The surface we are looking at is a mostly helical patch on the HTH-type transcriptional regulator CymR, from unclassified Candidatus Hydrogenedentes. A 93-residue minibinder covers it with its second and third helices.

The target sequence, possibly one domain of the protein: MQITGKCDYACRAMLELALRYELNTPVSAQLIAEQREIPEKYLTHILLQLKRAKLITSLRGAQGGYMLLRAPDAITLAEIIEAVEGSLSSQYGSKDSDLHIFWQEIAQKTRDVLARYTLASMLDFTLKSNMFHI

The starting binder: MKRKVILRLKDANGEILYEFTYEADEEEIEKQIEILEKHGPYGFFGNLSGQALIEIDADDVDEDAIDALDKMMDRFFEYLDDGEEVEIELEVQ

The two are predicted to dock like this:
């Protein structure tokens, strides 16, 4: 499993939405890009993938933008990674290999570990880190 | 007025990395060419992704087109992460 620049940008976007979740107001792509230092056009593609995965929704109009579809503690790191990189099981091994079932077991264990971390836990980490770094 | 367009992602040697065929009218094609010329592949894909974000909620969404865009952007970013140059070609049929 690989933590790509795209995965990092997706997590940054989700963190900005999580930070503002309790405000119950949409967040613009421009604000997300500025606050999290994500190239805006790359962010548009990432938001498409997150929306296809039903992690976020978009709202139109003057007060439009993006919002989380679930609370930050209900969204796992596994879900965010799979939204932008595809299924973890598809990243492991050839179906033609004698080891196919073994690699699928490894993929499942990896997904289980990633599922133990939530967007809320990532948000808590960043808030604590900012308090300790001056 | 709809025309078939072949969208190709190419590496610096001209090798086709990905291609996708879709339909657009002449006005849309001219706009896509203008965006590509002014903003390059990066701006072109940003514009298409923004349009797809709007269209994905429509009852008649073209899931194959969105899926193709998704895959092409993944290939594009793989090459950018490696520091490789990529080109976009539009062929109107």
């Amino acid at each position: 499993m690989q933590i790509t620049g795209k995965c990092d940008y997706a997590c940054r976007a989700m963190l900005e939405l999580a930070l503002r979740y309790e405000l119950n107001t949409p967040v613009s792509a421009q604000l997300i890009a500025e606050q999290r230092e994500i190239p805006e056009k790359y962010l548009t593609h990432i938001l498409l993938q997150l929306k296809r995965a039903k992690l976020i929704t978009s709202l139109r109009g003057a007060q439009g933008g993006y919002m989380l579809l679930r609370a930050p503690d209900a969204i796992t790191l596994a879900e965010i990674i799979e939204a932008v990189e595809g299924s973890l099981s598809s990243q492991y091994g050839s179906k033609d290999s004698d080891l196919h079932i073994f690699w699928q077991e490894i993929a499942q264990k990896t997904r289980d570990v990633l599922a133990r971390y939530t967007l809320a836990s990532m948000l808590d980490f960043t808030l604590k880190s900012n308090m300790f770094h001056i | 007025m709809k025309r078939k367009v072949i969208l190709r992602l190419k590496d610096a040697n001209g090798e086709i990395l990905y291609e996708f065929t879709y339909e657009a009218d002449e006005e849309e094609i001219e706009k896509q060419i203008e965006i590509l010329e002014k903003h390059g592949p990066y701006g072109f894909f940003g514009n298409l992704s923004g349009q797809a974000l709007i269209e994905i909620d429509a009852d008649d969404v073209d899931e194959d087109a969105i899926d193709a865009l998704d895959k092409m952007m993944d290939r594009f970013f793989e090459y950018l992460d490696d520091g490789e140059e990529v080109e976009i070609e539009l062929e109107v049929q």

On the target, the patch runs from K41 to R52, with K6 and Y66 close by, and it mixes leucines with polar and positively charged side chains. Every structure and outcome here is a computer prediction, with no experimental check. Each candidate carries one mutation in the binder and is compared with the reference, our best design so far.

## Candidate 1: L53K

In the L53K variant, predicted recognition of the target is poorer. The binder's L53, on helix 2, nestles among the target's T44, L47, L48, K51 and Y66, with a backbone hydrogen bond to K51. With lysine, no reliable pose emerges. A positive charge probably sits badly in this largely nonpolar spot beside another lysine.

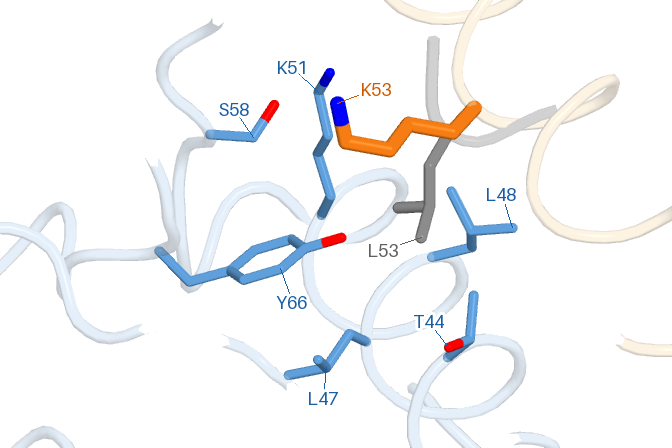
L53K, with the old side chain in gray, the new one in orange, and target residues including L47, L48, K51 and Y66 in blue. Here and below, any dashes link polar atoms that lie close in one sampled model; a bond that most other predictions lack is treated as absent in the text.

## Candidate 2: A58S

Predicted binding after A58S is essentially unchanged. This position lies in a binder loop, where neither alanine nor serine keeps a steady contact with the target, so the added hydroxyl seems to have nothing to offer. We keep the reference.

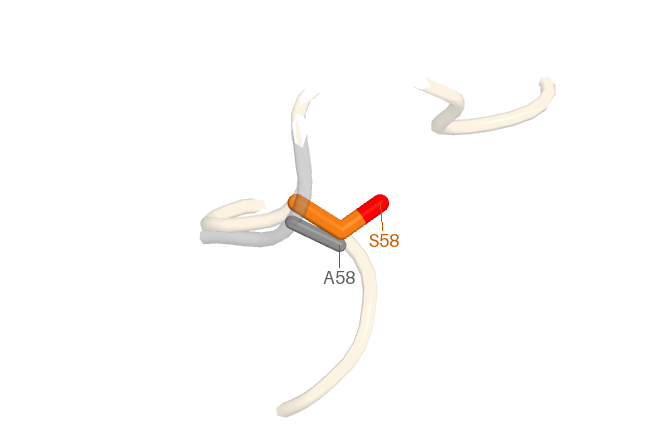
A58S, with no target residue near enough to be drawn.

## Candidate 3: Y42N

Next to the reference, the Y42N variant is expected to bind worse. The binder's Y42, on helix 2, leans against the target's K41, and with asparagine the binder finds no convincing placement. A short, neutral side chain may have little to offer that lysine.

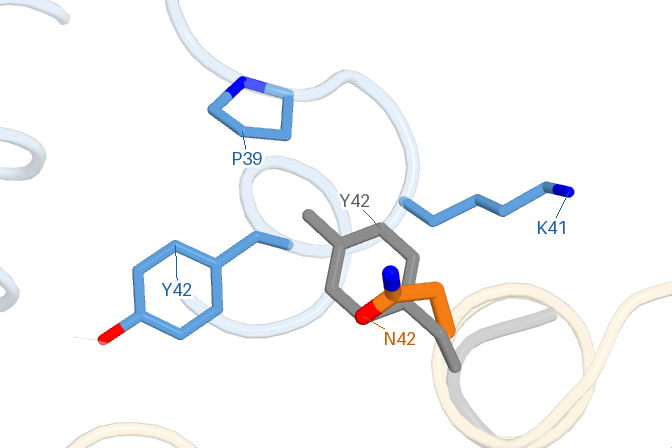
Y42N beside the target's P39, K41 and Y42.

## Candidate 4: G50H

The short version for G50H: likely no change in predicted binding. Glycine at this helix 2 position only grazes the target's T44, and histidine does the same. There appears to be room for a ring, but no reward.

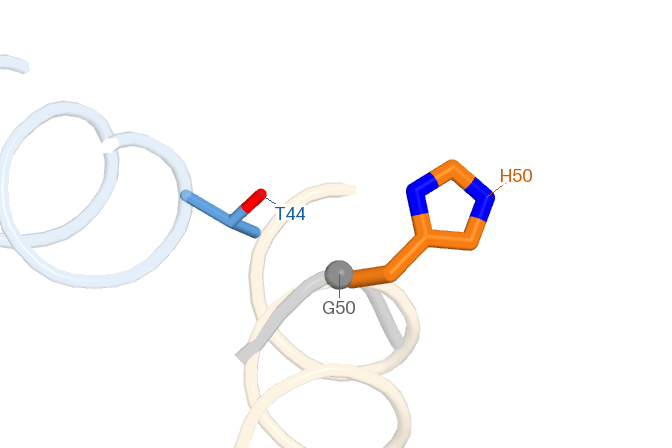
G50H near the target's T44.

## Candidate 5: E63Y

With E63Y, modelled recognition of the target is poorer. The binder's E63, on helix 3, just brushes the target's R52, yet the tyrosine variant has no dependable pose. So faint a contact hardly explains the result, though losing a negative charge near an arginine could contribute.

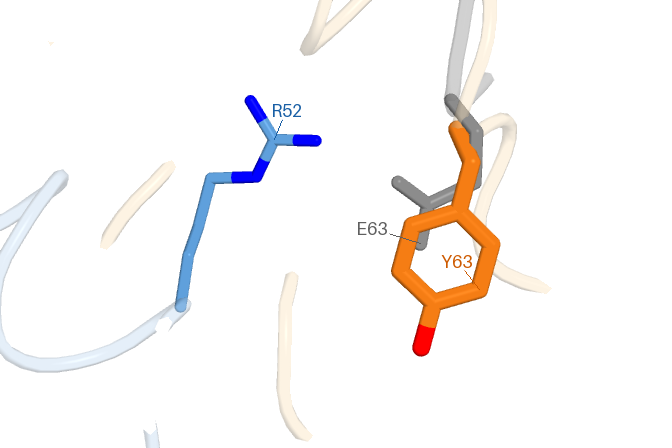
E63Y near the target's R52.

## Candidate 6: D70P

Binding after D70P is tentatively predicted to fall. Look at what the binder's D70 does from helix 3: it hydrogen-bonds to the target's H45 and Q49, rests against Q49, and forms a salt bridge with R52. The proline variant cannot be placed with confidence. Proline lacks the carboxylate and may also distort the helix.

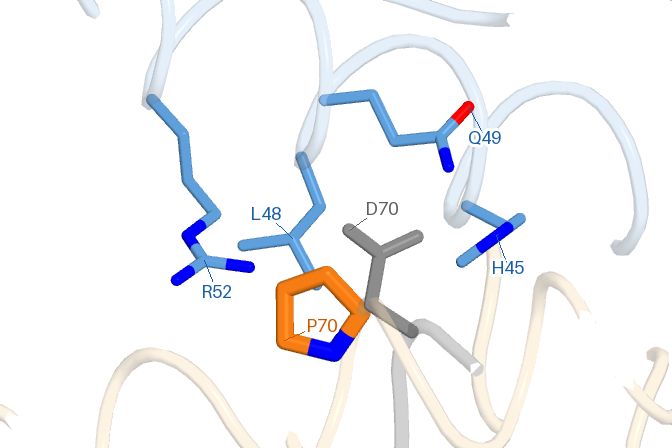
D70P, laid onto the earlier design's pose, with the target's H45, L48, Q49 and R52.

## Candidate 7: L53W

Compared with the reference, L53W is predicted to bind worse. We are back at the leucine cradled by the target's L47, L48, K51 and Y66, and tryptophan leaves the pose uncertain. Since lysine also does poorly, the site probably wants a side chain that is both nonpolar and moderate in size.

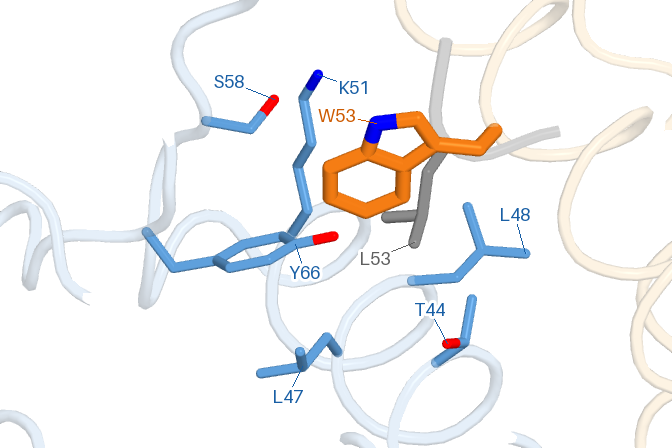
L53W among the target's T44, L47, L48, K51 and Y66.

## Candidate 8: D70F

For D70F, the forecast is weaker binding. Phenylalanine cannot supply aspartate's hydrogen bonds to the target's H45 and Q49 or its salt bridge with R52, and no trustworthy pose appears. Phenylalanine suits a helix far better than proline does, so the loss of that polar network is a plausible common cause.

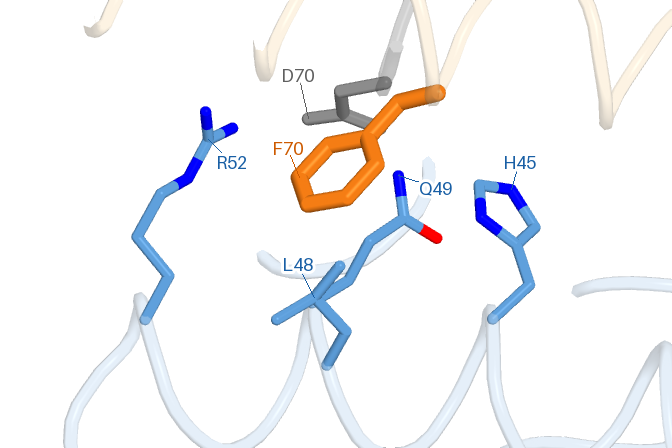
D70F facing the target's H45, L48, Q49 and R52.

## Candidate 9: I54V

In the I54V variant, computed recognition of the target is intact. Isoleucine on helix 2 only skims R60, in a target loop, while valine makes a backbone hydrogen bond to it. Notice that a new bond need not mean a better design. The reference stands.

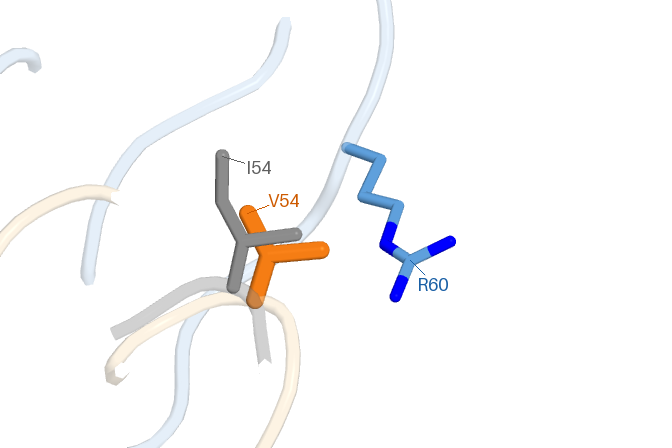
I54V next to the target's R60.

## Candidate 10: D74N

After D74N, the tentative prediction is reduced binding. The binder's D74, on helix 3, forms a salt bridge with the target's K6 and a hydrogen bond with Q49. Asparagine has nearly the same shape, yet it yields no credible pose, which points to the negative charge as the important feature.

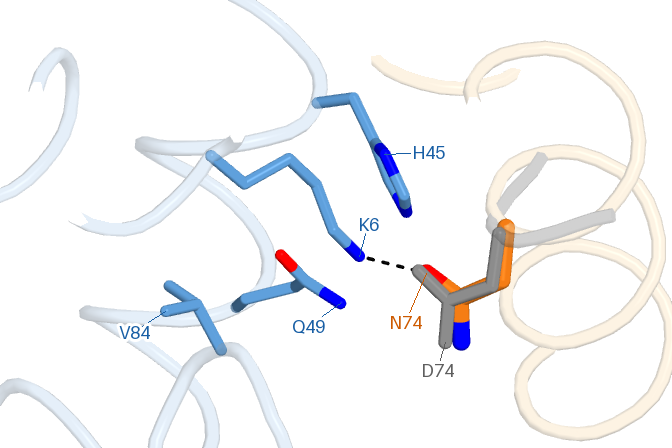
D74N with the target's K6, H45, Q49 and V84.

## Candidate 11: S49A

Set beside the reference, S49A is predicted to bind far better. Serine and alanine both sit against the target's T44 from helix 2, and the new contacts appear on helix 3. The binder's D70 gains a backbone hydrogen bond with the target's H45 and presses against R52, while its D74 now touches H45. Alanine favors helices and has no hydroxyl to bury, which may let the binder seat more snugly. This becomes our reference.

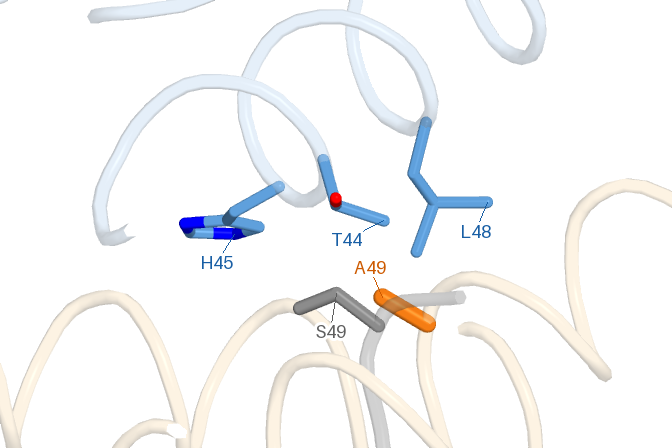
S49A with the target's T44, H45 and L48.

## Candidate 12: M73L

The verdict on M73L: likely worse binding in the model. Methionine on helix 3 lies against the target's H45, as does leucine, and the binder's D81 even gains a contact with the target's Y42. The contacts don't explain the decline, though branched leucine may fit less comfortably than flexible methionine.

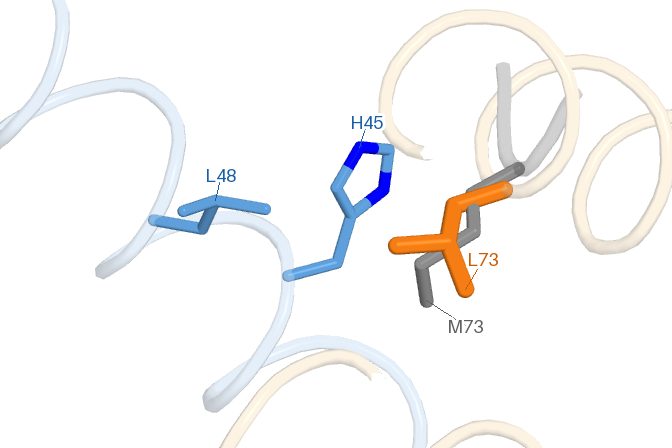
M73L beside the target's H45 and L48.

## Candidate 13: L53K

With L53K, now added to S49A, predicted recognition is far poorer. In this reference, leucine contacts the target's L47, L48, K51 and Y66 and retains its backbone hydrogen bond to K51. Lysine again leaves the binder without a settled position, so the gain from S49A apparently cannot offset a charge here.

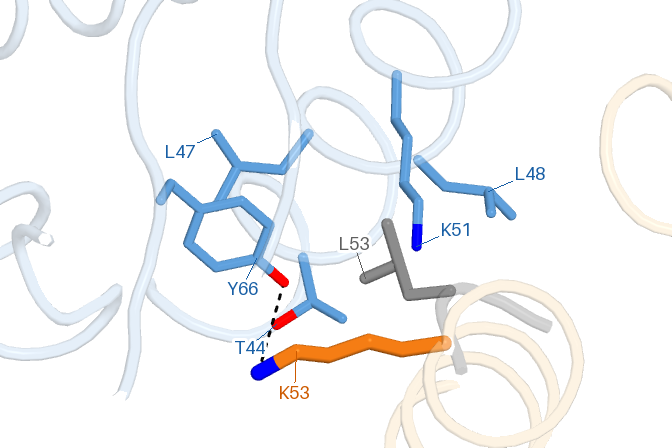
L53K in the S49A design, with the target's T44, L47, L48, K51 and Y66.

## Candidate 14: D74H

Computed binding after D74H is sharply reduced. Aspartate engages the target's K6, H45 and Q49, whereas histidine gives these up and touches the target's E85. The binder's D70 also loses its packing against R52. As with asparagine, the missing negative charge opposite K6 is a likely culprit.

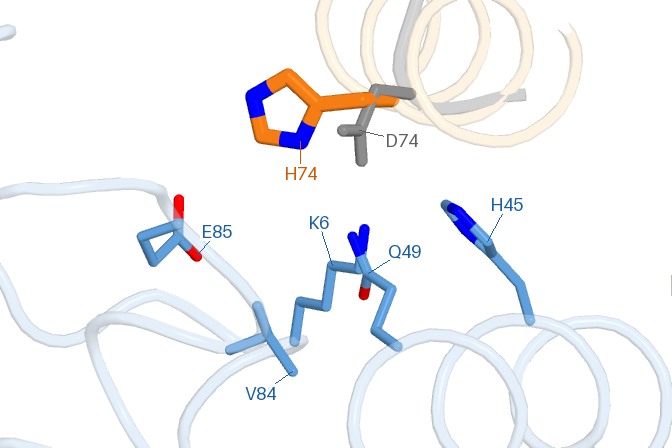
D74H with the target's K6, H45, Q49, V84 and E85.

## Candidate 15: Y42E

Against the reference, the Y42E variant is expected to bind better. Glutamate lies along the target's K41 just as tyrosine does, so an aromatic ring seems unnecessary. Glutamate is longer than the asparagine we saw earlier, and its charge complements lysine, which may explain their different outcomes. We carry Y42E forward with S49A.

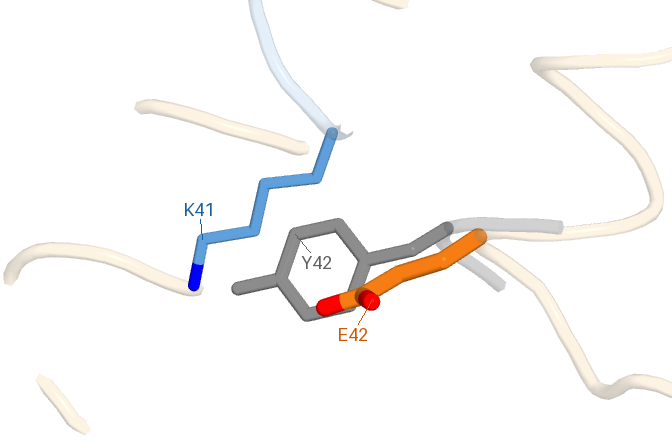
Y42E beside the target's K41.

## Candidate 16: A68G

In brief, A68G likely improves predicted binding. Neither alanine nor glycine at this helix 3 position holds a lasting contact with the target, and glycine usually destabilizes helices, so the gain has no evident explanation. This mutation joins the reference too.

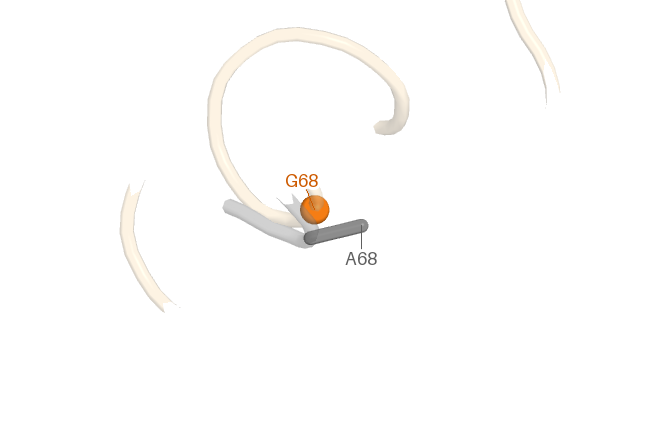
A68G, with no target residue within drawing range.

## What this target wants

The best design combines Y42E, S49A and A68G. It has a confidently modelled interface and is predicted to bind far better than the start.

Its sequence: MKRKVILRLKDANGEILYEFTYEADEEEIEKQIEILEKHGPEGFFGNLAGQALIEIDADDVDEDAIDGLDKMMDRFFEYLDDGEEVEIELEVQ

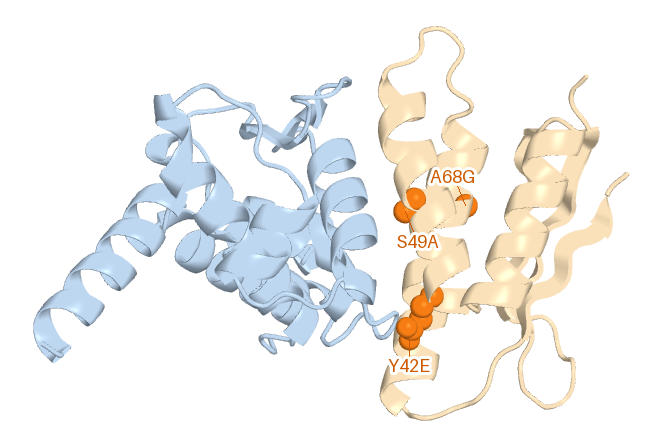
The whole final complex, with the target in pale blue, the binder in pale orange, and side chains that differ from the start as orange spheres.

On the binder's helix 2, the predictions favor a medium-sized nonpolar side chain, L53, against the target's L47, L48, K51 and Y66. They prefer alanine to serine at position 49, facing the target's T44, and glutamate at position 42, which in the final model forms a salt bridge with the target's K41.

On helix 3, they favor aspartates at positions 70 and 74, which pair with the target's R52 and K6, respectively, and both engage its H45 and Q49. Methionine is preferred to leucine at position 73, and glycine to alanine at 68, for reasons that remain unclear.

The binder's D57 and D67 add salt bridges to the target's K51 and R52, its D81 hydrogen-bonds to the target's Y42, and its A52, I56, I66 and F77 provide packing, although none of these is varied here.

The predictions argue against lysine or tryptophan at binder position 53, asparagine at 42, tyrosine at 63, and giving up the negative charge at 70 or 74. Overall, they favor a closely fitted nonpolar center, with acidic side chains around it to meet the target's lysines and arginine.